# Side-chain recognition between a minibinder and GfcR 2

A leucine lying among aspartates and glutamates was the most distinctive residue of this site on transcriptional regulator GfcR 2 from Methanosarcina acetivorans. Opposite it lay a 92-residue minibinder. All structures and binding outcomes described here were computed, and none was measured.

Target sequence: MKDIEDLIEKAVELQSNGLISAQIADELNISRETVTWLLTRSKKEEATPAPKDISVDWSSIGKSAKRLHNISLALCDMVLETMEKVNAEVDVVVGIAANGVPLASMMAYELDADFAIYHRKGQGIVHAGHRGTISRNFGSVAGKNCIIVDDVITTGSTSMEVIEQLKEMDAKPRVVTVLVDKKGVDTIYNVPIQSLVRIARVD

Starting binder: MLTPHQELKHALMRVAREAIEKYGEAVVREAQRTGLLKSLQEVENALFDEVAAYIMRRLPSKAPPERLAEVIRRRARAIRRRVSRKVGEVLG

Predicted structure:
Amino acid sequence: MKDIEDLIEKAVELQSNGLISAQIADELNISRETVTWLLTRSKKEEATPAPKDISVDWSSIGKSAKRLHNISLALCDMVLETMEKVNAEVDVVVGIAANGVPLASMMAYELDADFAIYHRKGQGIVHAGHRGTISRNFGSVAGKNCIIVDDVITTGSTSMEVIEQLKEMDAKPRVVTVLVDKKGVDTIYNVPIQSLVRIARVD
Amino acid sequence: MLTPHQELKHALMRVAREAIEKYGEAVVREAQRTGLLKSLQEVENALFDEVAAYIMRRLPSKAPPERLAEVIRRRARAIRRRVSRKVGEVLG
Repeated sequence: MKDIEDLIEKAVELQSNGLISAQIADELNISRETVTWLLTRSKKEEATPAPKDISVDWSSIGKSAKRLHNISLALCDMVLETMEKVNAEVDVVVGIAANGVPLASMMAYELDADFAIYHRKGQGIVHAGHRGTISRNFGSVAGKNCIIVDDVITTGSTSMEVIEQLKEMDAKPRVVTVLVDKKGVDTIYNVPIQSLVRIARVD
Repeated sequence: MLTPHQELKHALMRVAREAIEKYGEAVVREAQRTGLLKSLQEVENALFDEVAAYIMRRLPSKAPPERLAEVIRRRARAIRRRVSRKVGEVLG
């Protein structure tokens, strides 16, 4: 991702493959507003200013199981640090589909915890009604200390949804851990946010 | 609900925390006083061993020794992290 034209090209490609704007935003780790701007840029509309956004490409990590594993160990260290402060044990690592899942699986193994997969409401090929769901073939979350894993926090809306839905399921969300935090907040619903990298705009 | 394994892990980590608080300063001060342990790692290993021994004394009613040892091994990263923090706190 060297410049805006590369990003436009990628967004158009994803749309042509059948992805909706929400899915494209997740894939490119940018806002839905930015996706809309990218996709309408080819129209004869001038002087539309680009949204202030940052695209996060972590494919050099994601393409390599070895690199994913090494990164998962760093995430585990941060999680253990947070859990020490509250004297709680990790019972379940919950991966946000799809990009959080590989990291969460590796973290669950390392932490000797159960592993669960969360599917956001209105997302994907899973038949989901009006709420997010925990996949049937993995660990359950009720009554358990849960670690939430995703790749990038942008607006924080996914984190808010997951925390709310886990609490409705009688789970205990304890920390959200990600590779990159573009929002830059310390907590969501009093659940600590941890990241390897935090991004702040200086303009 | 917690599974029996999860309940054992919770109990084991609680006892580990008790051991670190009870013995942590004494182990570090003894290492300082005698000079017999030459590195930070050796001091941390000594405290870890004391923690493991304490777990094995306190939890036989919860699980047989071989299972306790396996859980300690699986939790070693978490225990050693707390050990390292305690050693650092005592050394200042």

The leucine, target Leu80, shared a helix with Asp77, Glu81 and Glu84, and faced binder helix 4. Binder helix 1 ran past target Glu89, Asp91, Asp112 and Asp114, while helix 3 and the following loop also approached Asp112. Each variant was made from, and compared with, the incumbent, the best design up to that point.

(1) The first variant combined M1G, R81V and R82L. Binder Met1, in the N-terminal loop, had made a backbone hydrogen bond to target Ala142. In helix 4, Arg81 had formed salt bridges with target Asp77 and Glu84 and rested on Leu80 and Glu81, while binder Arg82 had touched target Glu84 and hydrogen-bonded to Asn87. According to the structural model, the swaps left binding about the same, and the start remained the incumbent. Gly1 only grazed the target, Val81 met target Leu80, and Leu82 lay against target Glu84. The lost polar contacts appeared dispensable, although opposing effects could have cancelled.

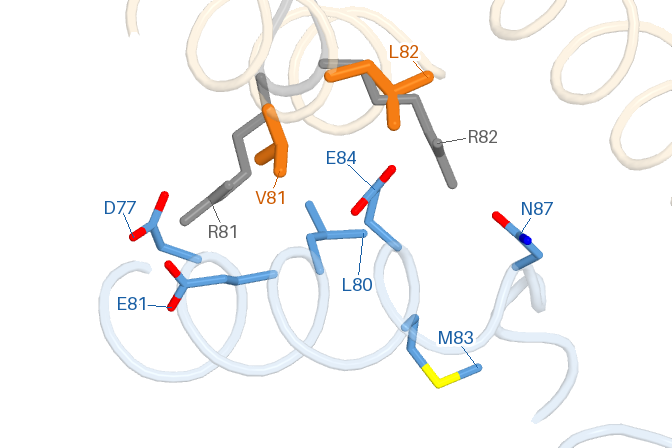
R81V and R82L near target Asp77, Leu80, Glu84 and Asn87, with old side chains gray, new ones orange and target residues blue. Here and below, any dashes link polar atoms that lie close in one sampled model; only those that persist from model to model count as bonds in the text.

(2) K9R, M13I and R81N came together. In binder helix 1, Lys9 had hydrogen-bonded to the backbone of target Asp112, and Met13 had leaned on target Glu89; binder Arg81 had spanned target Leu80 and its acidic neighbours. The mutations severely compromised predicted affinity and were dropped. The binder could no longer be placed reliably, and no single swap could be blamed.

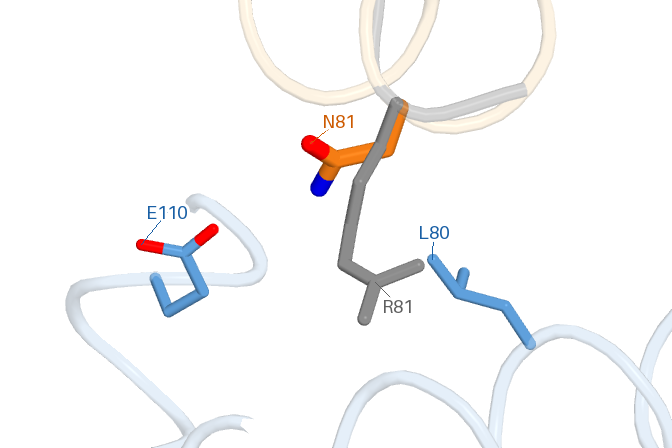
R81N near target Leu80 and Glu110, with the old binder superimposed on the new pose.

(3) R77F replaced a helix 4 arginine that had lain on target Leu80 and paired with Glu110. The binder with R77F was predicted to be comparable to the incumbent, which stayed. Phe77 contacted target Cys76, Leu80 and Glu110, while binder Gln6, Arg74 and Arg82 lost hydrogen bonds. The new nonpolar contact may have roughly repaid the polar losses.

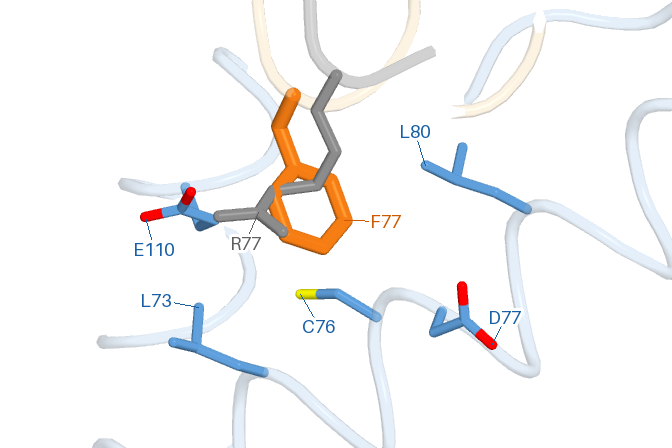
R77F beside target Leu73, Cys76, Asp77, Leu80 and Glu110.

(4) R75N shortened a residue in the loop before binder helix 4. Arg75 had formed a salt bridge with target Glu89 and a hydrogen bond to the backbone of Leu111. The effect on modelled binding was strongly negative, and the swap was set aside. No dependable pose emerged, suggesting that the starting arrangement relied on this arginine's reach or charge.

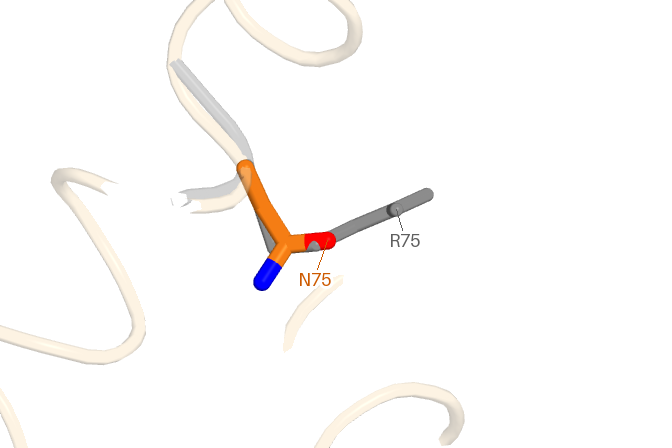
R75N, with the old binder overlaid on the new pose and no target residue near enough to draw.

(5) R81Y, R82K and R85K altered binder helix 4, where all three arginines had contacted target Glu84, those at 81 and 85 through salt bridges. In essence, the swaps pushed predicted binding neither way, and they were not kept. Tyr81 lay against target Leu80 and Glu81, and both lysines paired with Glu84. That glutamate seemed to accept either kind of positive side chain.

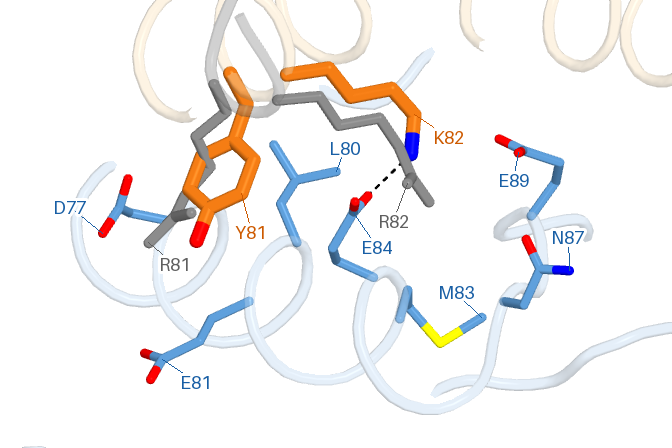
R81Y and R82K among target residues including Leu80, Glu81, Glu84 and Asn87.

(6) R74M removed a charge from binder helix 3. Arg74 had lain against target Asp112, formed a salt bridge with it, and hydrogen-bonded to the backbone of Tyr109. The change was roughly neutral for computed binding, and the incumbent stood. Met74 retained only the packing against target Asp112, so a long, flexible side chain apparently sufficed in this setting.

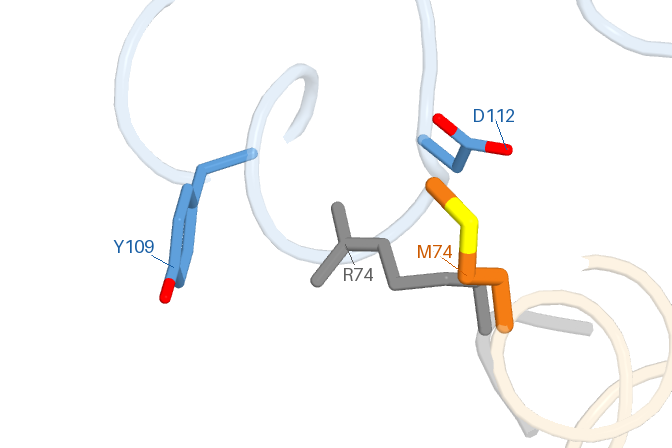
R74M beside target Tyr109 and Asp112.

(7) The next variant joined M1G, R75N and R82L. Binder Met1 had bonded to target Ala142, binder Arg75 to target Glu89 and Leu111, and binder Arg82 to target Asn87 while touching Glu84. According to the structural model, the combination increased binding, and it became the incumbent. Gly1 kept the backbone bond, which needs no side chain. Asn75 hydrogen-bonded to target Asp112, Leu82 rested on target Glu84, and binder Lys9 gained a bond to the backbone of target Leu111. R75N had fared very poorly alone, and the other two swaps had belonged to a neutral variant, so the gain probably arose from the swaps acting together.

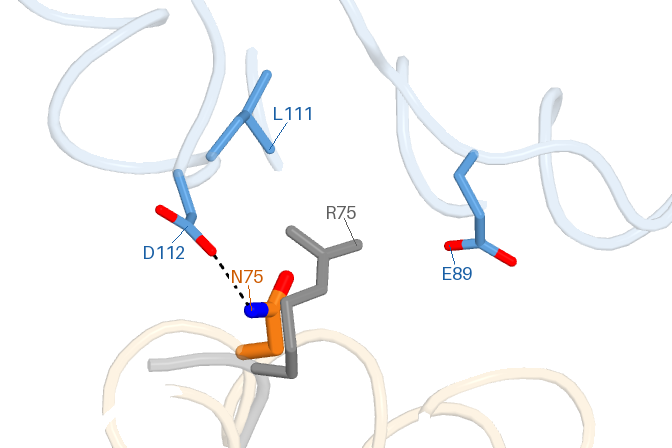
R75N among target Glu89, Leu111 and Asp112.

(8) R74L replaced the helix 3 arginine, which in the new incumbent still held target Asp112 and the backbone of Tyr109. The mutation sharply compromised predicted affinity and was discarded. The model gave no trustworthy placement. Branched leucine may have fitted less well than flexible methionine, or binder Arg74 may have mattered more once its neighbour Arg75 was gone; the differing backgrounds left both readings open.

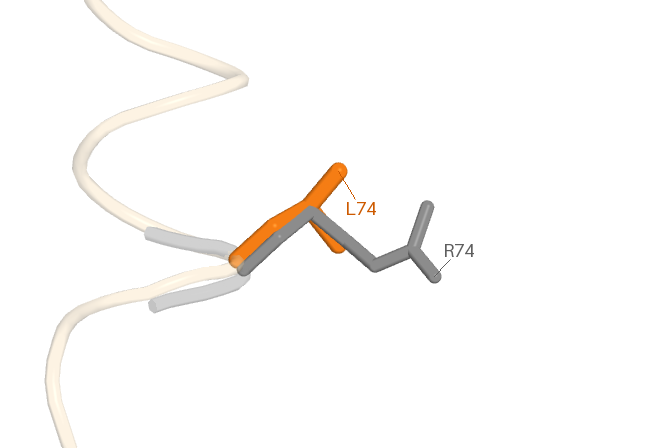
R74L, with the old binder superimposed on the new pose and no target residue within drawing range.

(9) L82R restored the original helix 4 arginine in place of the leucine that lay on target Glu84. The binder with L82R was predicted to be weaker than the incumbent, so Leu82 stayed. Arg82 touched target Leu80 and formed salt bridges with Glu84 and Glu89, but the pose shifted, and binder His5 and Gln6 lost bonds to target Asp112 and Asp91, respectively. This reversal isolated a contribution from Leu82, perhaps because an uncharged residue avoided pairings that drew helix 1 out of position.

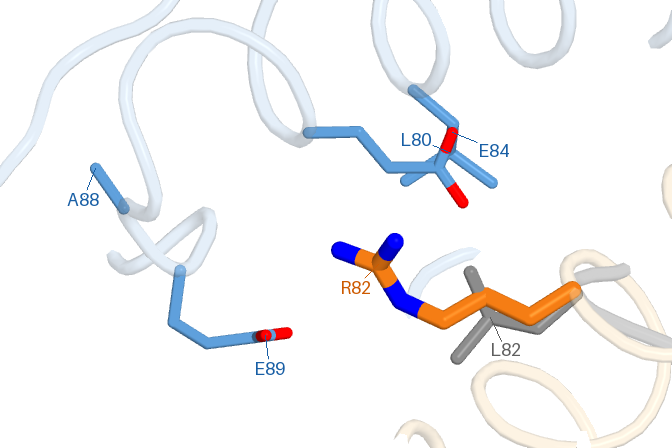
L82R near target Leu80, Glu84, Ala88 and Glu89, with the old binder overlaid on the new pose.

(10) H10N exchanged a helix 1 histidine that had nestled against target Glu89 and Asp91 and hydrogen-bonded to the latter. The effect on predicted binding was strongly negative, and His10 was retained. Asn10 preserved the hydrogen bond and the Glu89 contact but no longer packed against Asp91, and binder Arg77 left target Leu80. The ring's bulk probably helped to seat the binder in a way that a small amide could not.

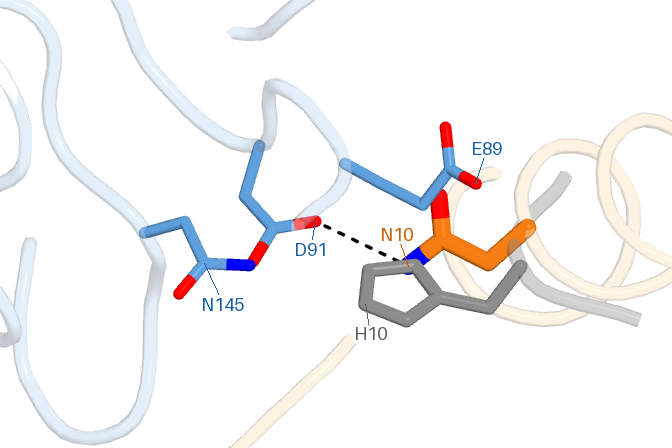
H10N beside target Glu89, Asp91 and Asn145.

(11) H5R altered another helix 1 histidine, which had touched and hydrogen-bonded to target Asp112. In essence, the swap pushed modelled binding upward, and this variant became the incumbent. Arg5 formed a salt bridge with that aspartate, and binder Arg17 regained contact with target Asn87. A full positive charge likely suited the carboxylate better than a mostly neutral histidine.

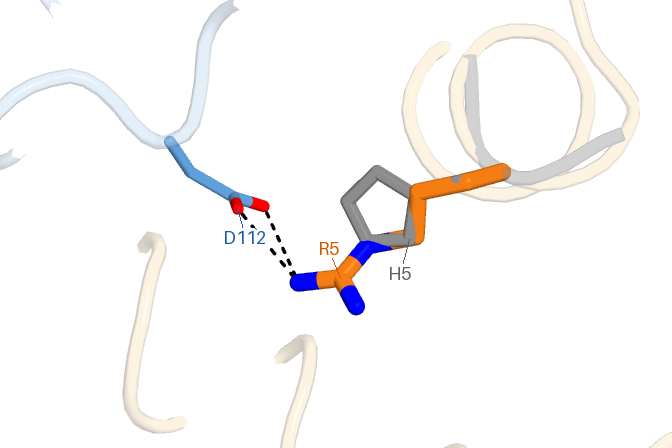
H5R beside target Asp112.

(12) N75H enlarged the binder's loop asparagine, which had sat against target Asp112 and hydrogen-bonded to it. The change hurt predicted binding badly and was not adopted. His75 made the same kinds of contact, so its own interactions did not explain the result. Binder Lys9 lost its bond to the target Asp112 backbone and binder His10 its packing on target Asp91, hinting that the ring disturbed helix 1.

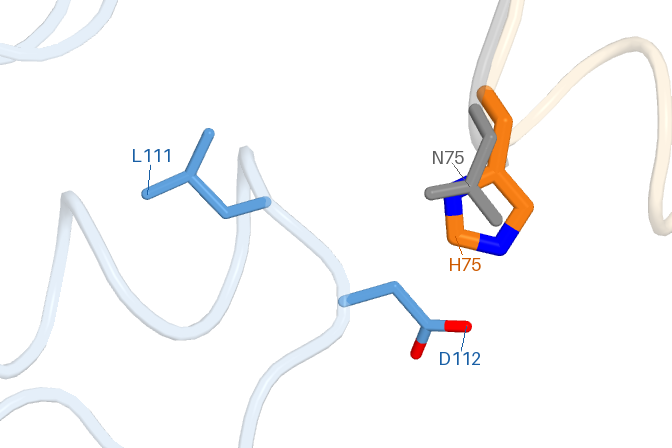
N75H beside target Leu111 and Asp112.

(13) R85Y replaced a helix 4 arginine that had paired with target Glu84. According to the structural model, the swap left binding essentially unaffected, and the incumbent held. Tyr85 spread over target Asp77, Leu80 and Glu81 and hydrogen-bonded to Glu84. The pose moved, however, binder Arg5 lost its salt bridge, and binder Glu21 approached the like-charged target Glu84. These costs plausibly offset the broader packing.

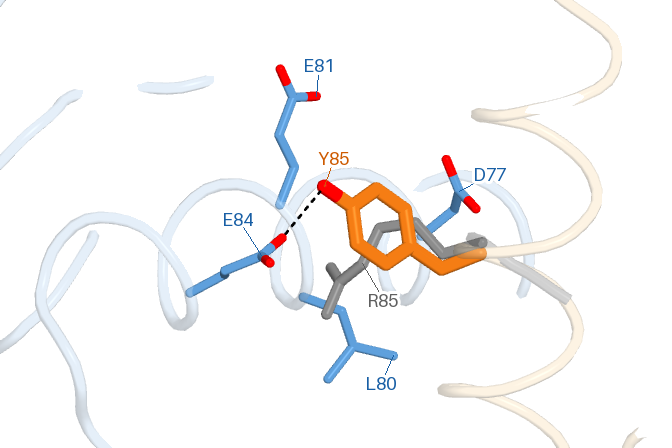
R85Y near target Asp77, Leu80, Glu81 and Glu84, with the old binder superimposed on the new pose.

(14) R77F returned on the current incumbent, where binder Arg77 still touched target Leu80 and paired with Glu110. The mutation slightly boosted predicted affinity and was carried forward. Phe77 now reached target Leu73 and Asp77 as well as Cys76, Leu80 and Glu110, although some contacts elsewhere lapsed. Fuller seating of the ring than in variant 3 may have tipped a nearly even trade.

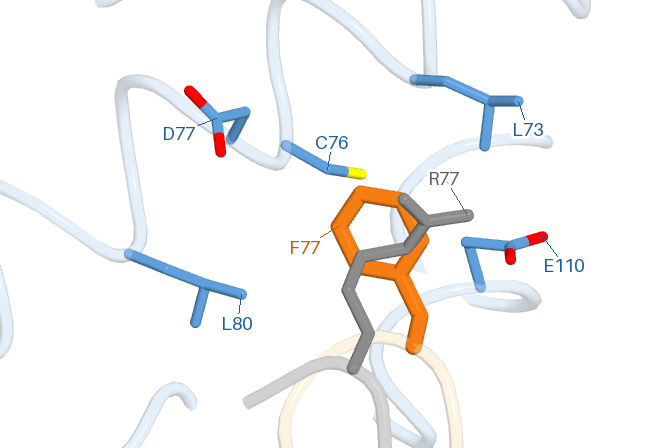
R77F among target Leu73, Cys76, Asp77, Leu80 and Glu110.

(15) R81V, now alone, removed the helix 4 arginine that had bridged target Asp77 and Glu84 and covered Leu80 and Glu81. The binder with R81V was comparable to the incumbent in predicted binding and did not replace it. Val81 touched only target Leu80. Binder Arg85 lost its salt bridge, while binder Arg5 gained one with target Asp114. The charge pairs of helix 4 may have contributed little, or gains along helix 1 may have compensated.

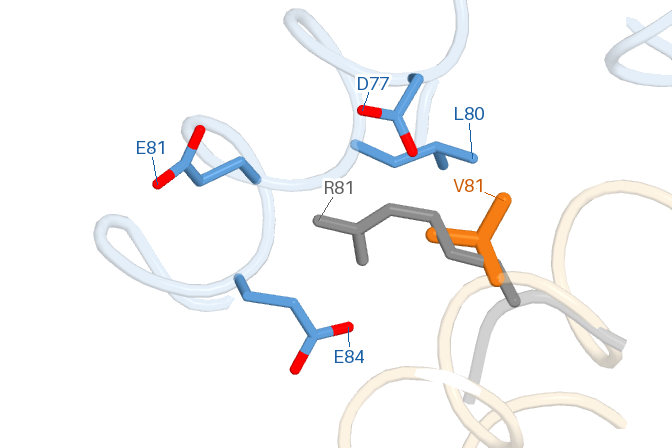
R81V beside target Asp77, Leu80, Glu81 and Glu84.

The best design overall was variant 14, carrying M1G, H5R, R75N, R77F and R82L. Its predicted binding was far better than that of the start, and its interface was modelled with confidence.

Final binder: GLTPRQELKHALMRVAREAIEKYGEAVVREAQRTGLLKSLQEVENALFDEVAAYIMRRLPSKAPPERLAEVIRRNAFAIRRLVSRKVGEVLG

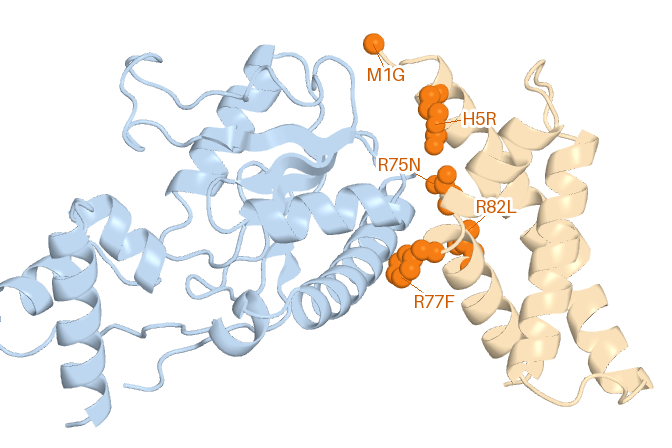
The whole final complex, with the target pale blue, the binder pale orange and side chains that differ from the start as orange spheres.

The predictions favoured a binder closely fitted to target Asp112, Glu89 and Asp91. Around Asp112, the preferred binder residues were a positive arginine at 5, a long arginine at 74 and a compact, hydrogen-bonding asparagine at 75, the last in company with Gly1 and an uncharged Leu82. Against Glu89 and Asp91, binder position 10 did better with a histidine ring than with an amide. Binder Gln6, Lys9, Met13 and Arg17 completed this face, though none was varied alone. Near target Leu80, the predictions mildly favoured an aromatic ring at binder position 77, while 81 and 85 tolerated both charged and uncharged side chains.

The swaps to avoid, in the settings modelled, were H10N, R74L, N75H, R75N on its own, a return to Arg82 alongside Asn75, and the combination of K9R, M13I and R81N. Acidic as the site was, added salt bridges did not ensure stronger predicted binding; positive charge appeared most useful where it left helix 1 seated against the target.